# A minibinder on a Mesorhizobium NIPSNAP protein

The starting design is a 73-residue minibinder that lays its β-strands against a NIPSNAP domain-containing protein from an unclassified Mesorhizobium.

Target: MTGVVVIQIHHLRSGAEADFAGNFETDAVPVLIGASGRLLGAFITEHAENSFPRLPVRLSENVFIAVTGFDSPEAHASYEAAVAASPQWQAADVTWRTETLRLTPTSQSLLR

Starting binder: RRRRRSVRYLFAVELPADATDADRERADRESREAIERIEEEDGEPIDEPERWLVRRVGGSSRVLLLVLERRPR

The binder's first strand makes backbone hydrogen bonds with the target's Arg102 and Thr104. Its second strand and the following loop pair with the target between Ala42 and Glu46, its third strand covers the target's Phe43 and Ile65, and its helix reaches the target's Phe52. Every structure and binding verdict here comes from computation, not experiment. Each design alters the template, meaning the best binder up to that point.

## The second strand and its neighbors

The first design carries L53D and V54I. The binder's Leu53 lies against the target's Glu46, and Val54 against its Phe43 and Ile44. With both in place, the binder is predicted to bind about as well as before. Asp53 keeps the backbone pairing and hydrogen-bonds to the target's Ser51, while Ile54 reaches its Ile65. These contacts bring no net gain, and the template stays.

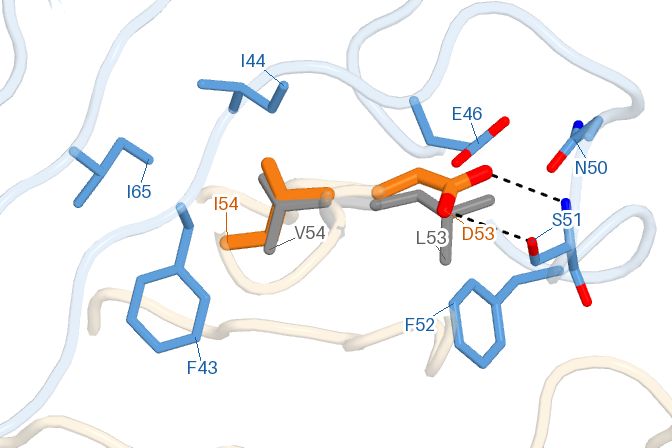
L53D and V54I near the target's Phe43, Glu46, Ser51 and Ile65, with old side chains gray, new ones orange and target residues blue. Here and below, any dashes link polar atoms that lie close in one sampled model; some don't hold up in repeat predictions, and the text doesn't count them.

Next, V54Y and V63L replace two valines that both touch the target's Phe43. The modelled grip loosens. Tyr54 leaves Phe43 for the target's Val63 and Ile65 and hydrogen-bonds to its Glu61, while Leu63 stays put on Phe43. The pose shifts and the binder's Arg8 loses its backbone bond, suggesting that the added bulk displaces the strands.

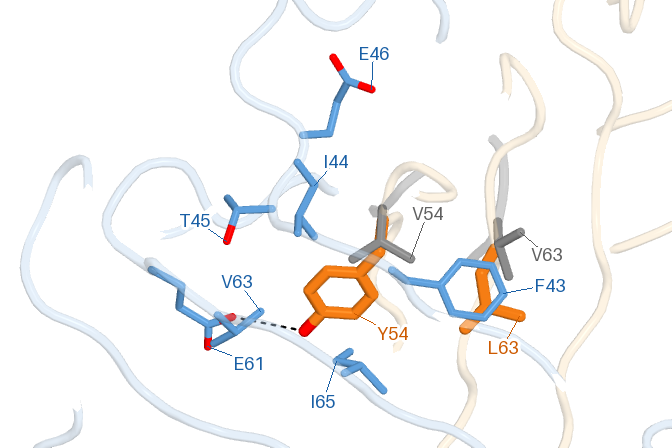
V54Y and V63L beside the target's Phe43, Ile44, Glu61 and Ile65.

R8V, L53D and R56Y come together. The binder's Arg8 forms a salt bridge with the target's Glu99, Leu53 meets its Glu46, and Arg56 rests on its Phe43 while bonding to its Leu110 backbone. The predicted call is a large loss, and the complex cannot be placed reliably. L53D was tolerated earlier, so suspicion falls on the other two changes.

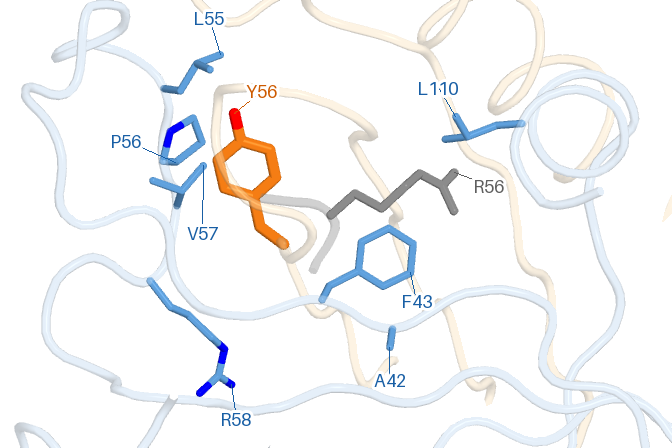
R56Y laid onto the template's pose, near the target's Ala42, Phe43 and Leu110.

R55G removes a side chain that covers the target's Ile44 and pairs with its Glu46, while V67N replaces a valine grazing its Ile7, Glu99 and Leu101. Relative to the template, the computed association weakens. Gly55 retains only its backbone bond, Asn67 makes little contact, and the binder's Leu10 loses its backbone pairing. Glycine's flexibility could unsettle the strand, as could asparagine in a largely nonpolar spot.

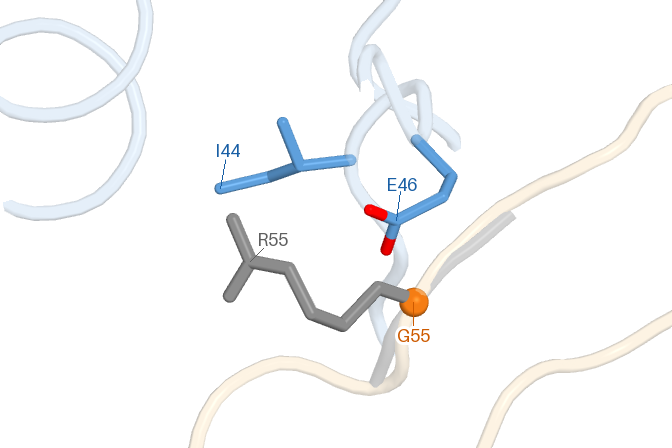
R55G opposite the target's Ile44 and Glu46.

R37Q, R55Y and R56W exchange three arginines: Arg37 brushes the target's Pro105, Arg55 holds its Ile44 and Glu46, and Arg56 its Phe43 and Leu110. According to the model, binding is essentially unaffected. Gln37 stays peripheral, Tyr55 still covers Ile44, and Trp56 spreads over the target's Gly41, Phe43 and Leu110. The charge at 55 looks dispensable, perhaps because the binder's Arg62 takes over the salt bridge.

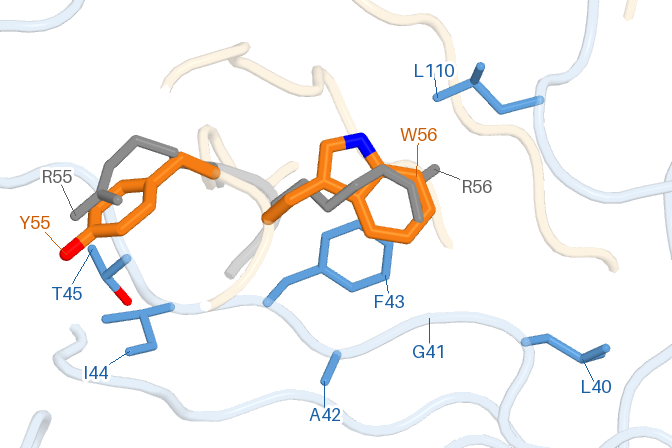
R55Y and R56W along the target's Gly41, Phe43, Ile44 and Leu110.

The following design combines L15R, V54L and R56V. The binder's Leu15 touches the target's Phe52, and Val54 and Arg56 both meet its Phe43. This binder is expected to bind far worse, and no dependable arrangement emerges. Placing a charge by Phe52 or shrinking the cover over Phe43 might be responsible, but there are no contacts to judge by.

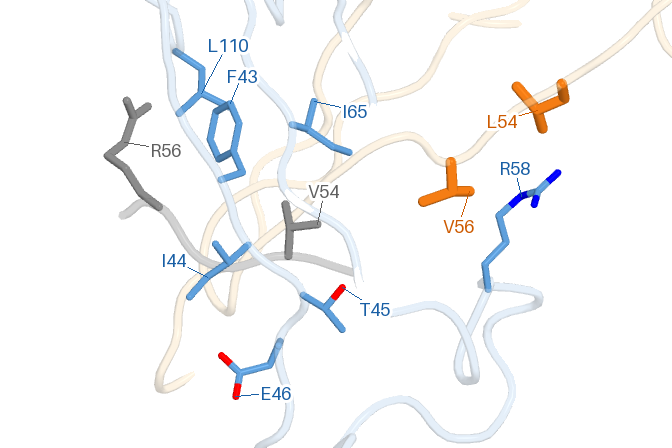
V54L and R56V laid onto the template's pose, near the target's Phe43, Ile44 and Leu110.

## The target's Leu55–Arg58 loop and the strand edges

R8F and R51I replace the arginine paired with the target's Glu99 and the one lying along its Pro56 and Val57. The predicted grip tightens, and this design becomes the template. Phe8 still touches Glu99, and Ile51 adds the target's Leu55, which the binder's Ser31 now meets too. A nonpolar, β-branched residue plausibly suits this greasy loop, although the credit cannot be divided. The gain comes despite a lost salt bridge and lost backbone bonds at the binder's Leu10.

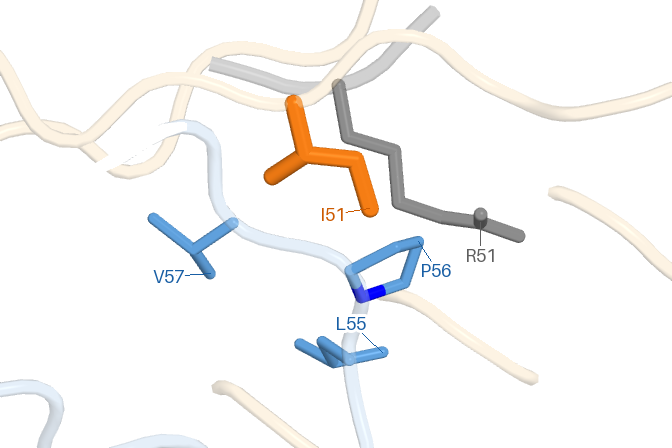
R51I against the target's Leu55, Pro56 and Val57.

Then come F11I, A12V and E50N. The binder's Phe11 touches the target's Thr106, Ala12 its Leu110, and Glu50 bridges its Arg58 and Arg97. The computed call is no change, so the template stands. Ile11 makes only light contact, Val12 adds the target's Ser107 and Leu111, and Asn50 hydrogen-bonds to Arg58. Extra packing may offset the missing salt bridges.

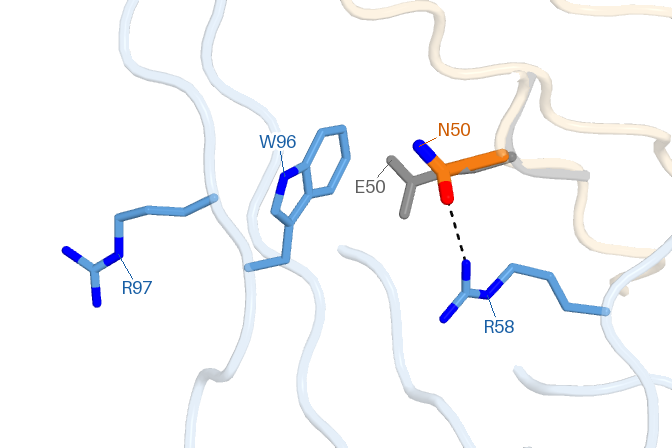
E50N near the target's Arg58, Trp96 and Arg97.

I51L and L64F alter the isoleucine on the target's Leu55–Val57 stretch and a leucine against its Phe52. The predicted association weakens sharply. Leu51 keeps the same partners, whereas Phe64 has no consistent contact with the target. That points toward position 64, where a rigid ring may not fit as leucine does.

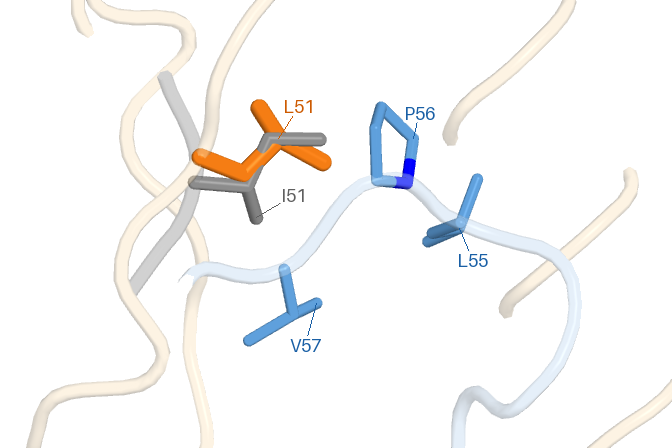
I51L beside the target's Leu55, Pro56 and Val57.

F8L and V67Q replace the ring on the target's Glu99 and the valine skimming its Ile7, Ile9 and Arg97. In the model, binding decreases. Leu8 now meets the target's Leu101 and Leu103, and its backbone bonds to Thr104 instead of Arg102, as though the first strand has slipped. Gln67 remains marginal, and the binder's Glu50 loses its bridge to the target's Arg97.

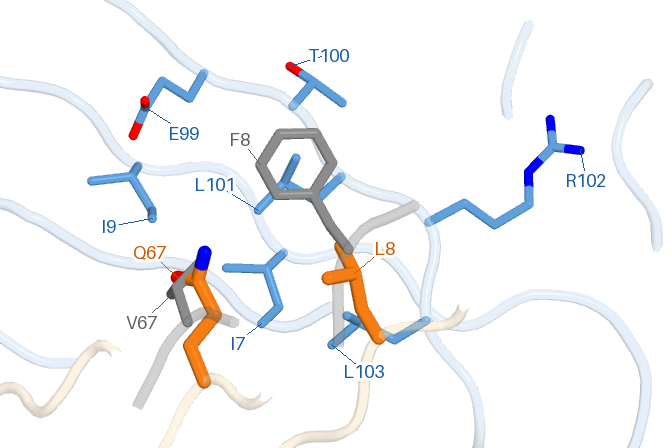
F8L and V67Q near the target's Ile9, Glu99, Leu101 and Leu103.

F8Y, E50Q and V54I affect the binder's contacts with the target's Glu99, its Arg58 and Arg97, and its Phe43 and Ile44, respectively. The binder is predicted to bind worse. The pose moves, with Tyr8 on the target's Leu101 and backbone-bonded to its Ser107. Gln50 scarcely reaches Arg58, and Ile54 keeps valine's partners. Since V54I and an amide at 50 each appeared in neutral designs, the tyrosine is a reasonable suspect.

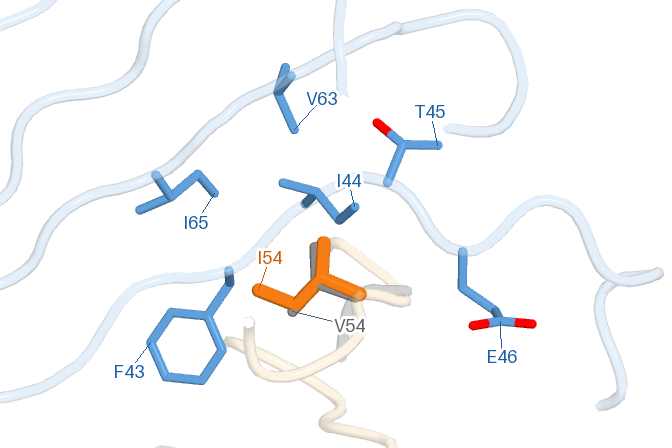
V54I near the target's Phe43, Ile44 and Ile65.

V57A trims a valine touching the target's Ala42, Phe43 and Phe64, and L65Q replaces a leucine on its Phe43 and Ile65. The modelled grip loosens greatly. Ala57 holds only Ala42, and Gln65 hardly engages either partner. Both changes strip nonpolar cover from Phe43, the likely cost.

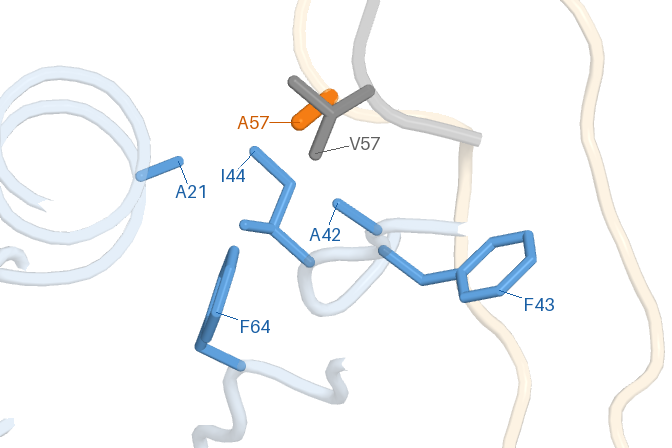
V57A beside the target's Ala42, Phe43 and Phe64.

R37K and R62F replace an arginine with no lasting target contact and one salt-bridged to the target's Glu46. The predicted call is no change, and neither is kept. Lys37 grazes the target's Thr106 and Phe62 still leans on Glu46. The lost bridge may matter little because the binder's Arg55 also pairs with that glutamate.

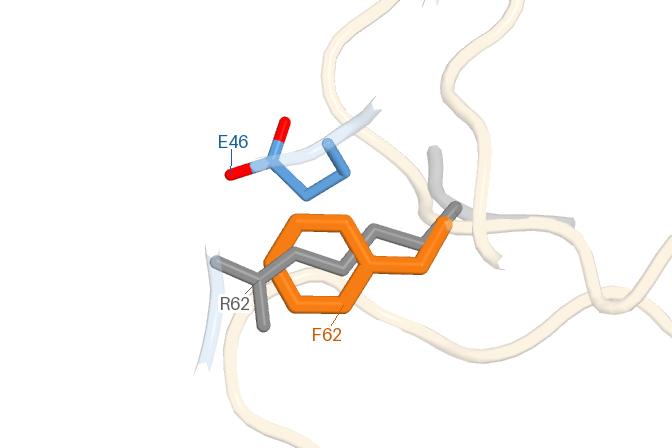
R62F next to the target's Glu46.

## The helix, the target's Phe52 and the first strand

The next design has F11V, D28E and L53F. The binder's Phe11 touches the target's Thr106, Asp28 only skirts its Phe52, Arg54 and Leu55, and Leu53 meets its Glu46. The computed association strengthens, making this the new template. Glu28 now contacts all three loop residues and hydrogen-bonds to the Arg54 backbone, Phe53 adds Phe52, and Val11 sits on the target's Thr104. Longer reach and aromatic packing probably enclose the loop better, though no change is tested alone.

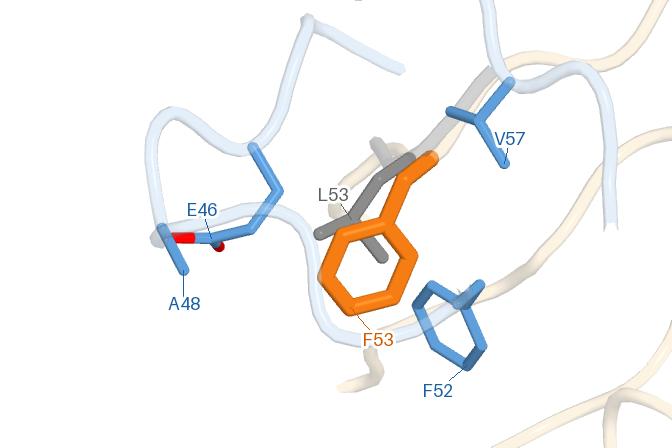
L53F among the target's Glu46, Ala48, Phe52 and Val57.

F8K and V54N put polar side chains where the binder touches the target's Glu99 and its Phe43 and Ile44. According to the model, binding decreases. Lys8 restores a salt bridge to Glu99, and Asn54 keeps valine's neighbors. An amide against these hydrophobic residues may cost more in shed water than the bridge repays.

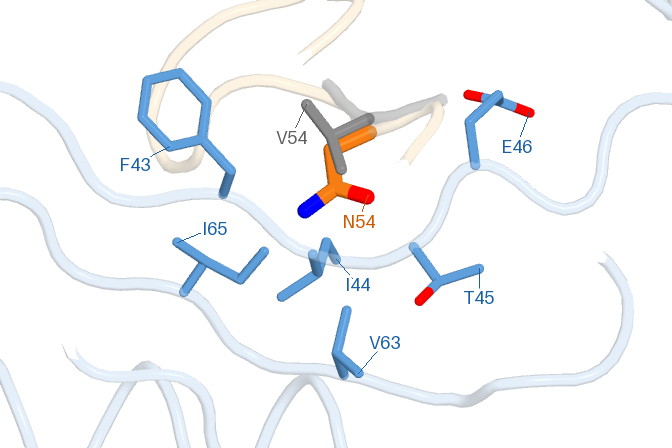
V54N near the target's Phe43, Ile44 and Ile65.

R24S and S31M both fall on the helix, where Arg24 lies against the target's Ser51 and Phe52, and Ser31 against its Leu55. The binder is expected to bind far worse. Ser24 hardly reaches its partners, Met31 stays on Leu55, and several first-strand contacts disappear. Arginine's long side chain probably helps cover Phe52, though crowding by methionine is also possible.

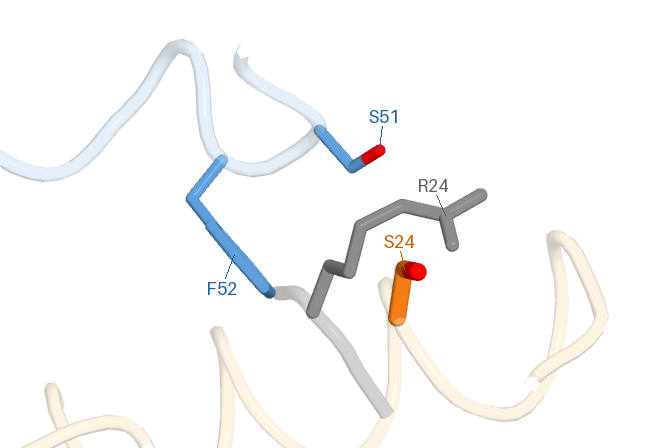
R24S opposite the target's Ser51 and Phe52.

R24S returns with V7G and L15W. The binder's Val7 touches the target's Arg102, while Leu15 and Arg24 share its Phe52. The predicted grip loosens. Trp15 keeps Phe52, but Ser24 again falls short, Gly7 loses contact, and the binder's Phe8 gives up its backbone bond. Both the shortened helix residue and a floppier first strand could contribute.

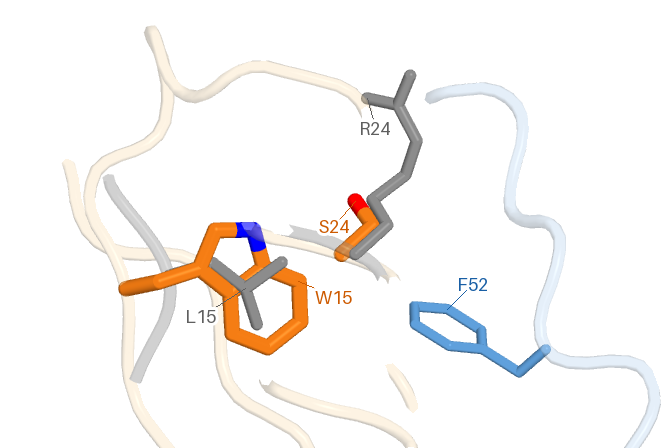
R24S and L15W around the target's Phe52, with the old binder laid onto the new pose.

L10F and L64E replace the leucine nestled against the target's Leu101, Leu103 and Ser107 and the leucine on its Phe52. The computed call is a large loss. Phe10 adds the target's Val67 and Leu111 but drops the Thr104 hydrogen bond. Glu64 disengages, and the helix loses contacts with the target's Leu55. As with L64F, the pattern suggests that Leu64 helps seat this loop.

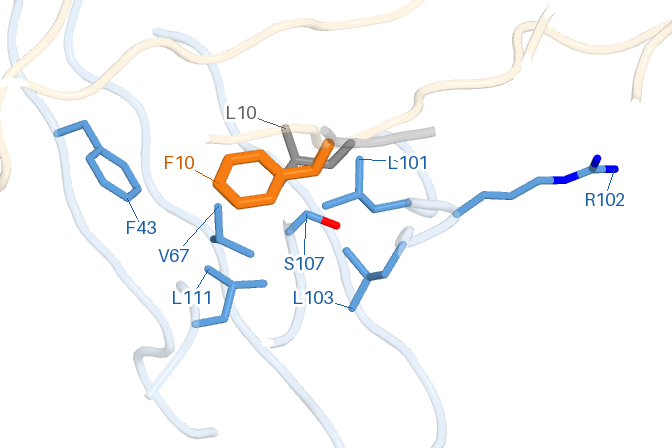
L10F among the target's Val67, Leu101, Leu103, Ser107 and Leu111.

Y9F and E41R alter a tyrosine on the target's Arg102 and Thr104 and a helix glutamate without persistent target contact. The predicted association strengthens, and both are kept. Phe9 has the same partners and Arg41 remains clear of the target. The binder's Arg70 no longer sits close to the like-charged Arg102, which may help, but the contacts otherwise leave the gain unexplained.

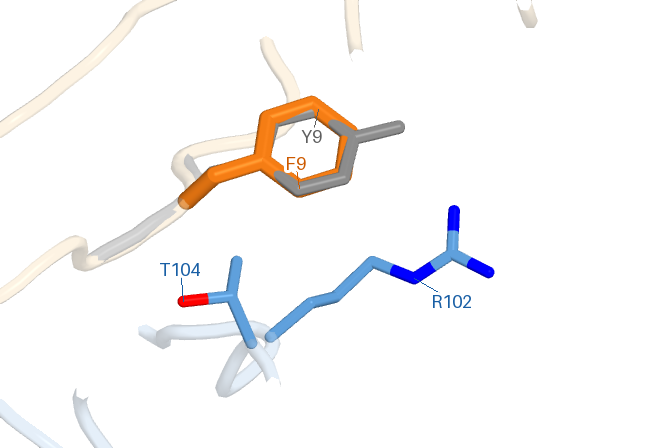
Y9F against the target's Arg102 and Thr104.

## What the target asks of a binder

That last design is the best overall. It carries R8F, Y9F, F11V, D28E, E41R, R51I and L53F, and is predicted to bind far better than the start, with a confidently modelled interface.

Final binder: RRRRRSVFFLVAVELPADATDADRERAERESREAIERIEERDGEPIDEPEIWFVRRVGGSSRVLLLVLERRPR

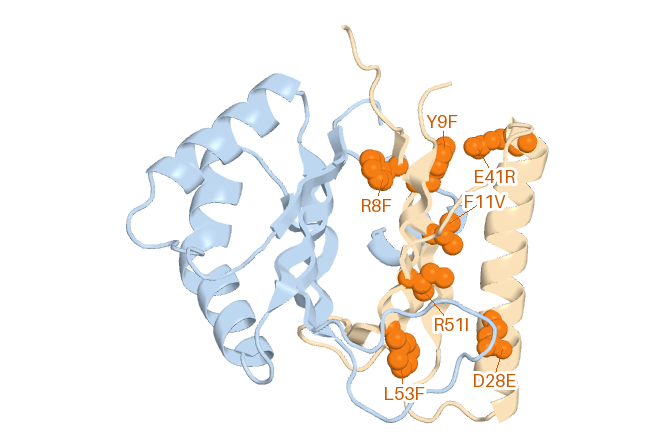
The final complex, target pale blue and binder pale orange, with side chains that differ from the start as orange spheres.

The predictions favor backbone pairing along the target's Ala42–Glu46 and Arg102–Thr104 stretches, supported by well-fitted nonpolar side chains. On the binder's first strand, that means phenylalanine at 8 and 9 and leucine at 10. Around the target's Phe43, it means the binder's Val54, Val57 and Leu65, with a long or broad residue such as arginine or tryptophan at 56. The binder's Trp52, never changed, covers the target's Ile9, Val63 and Ile65.

The target's Phe52–Val57 loop is best enclosed by the binder's Leu15, Ile51, Phe53 and Leu64, with the long Arg24 and Glu28 reaching in from the helix. Individual salt bridges from binder positions 8, 50, 55 and 62 appear negotiable.

Because changes always came in groups, these preferences are inferences. The predictions argue against glycine in the strands, polar replacements over the target's Phe43, much extra bulk at binder position 54, shortening Arg24 and replacing Leu64.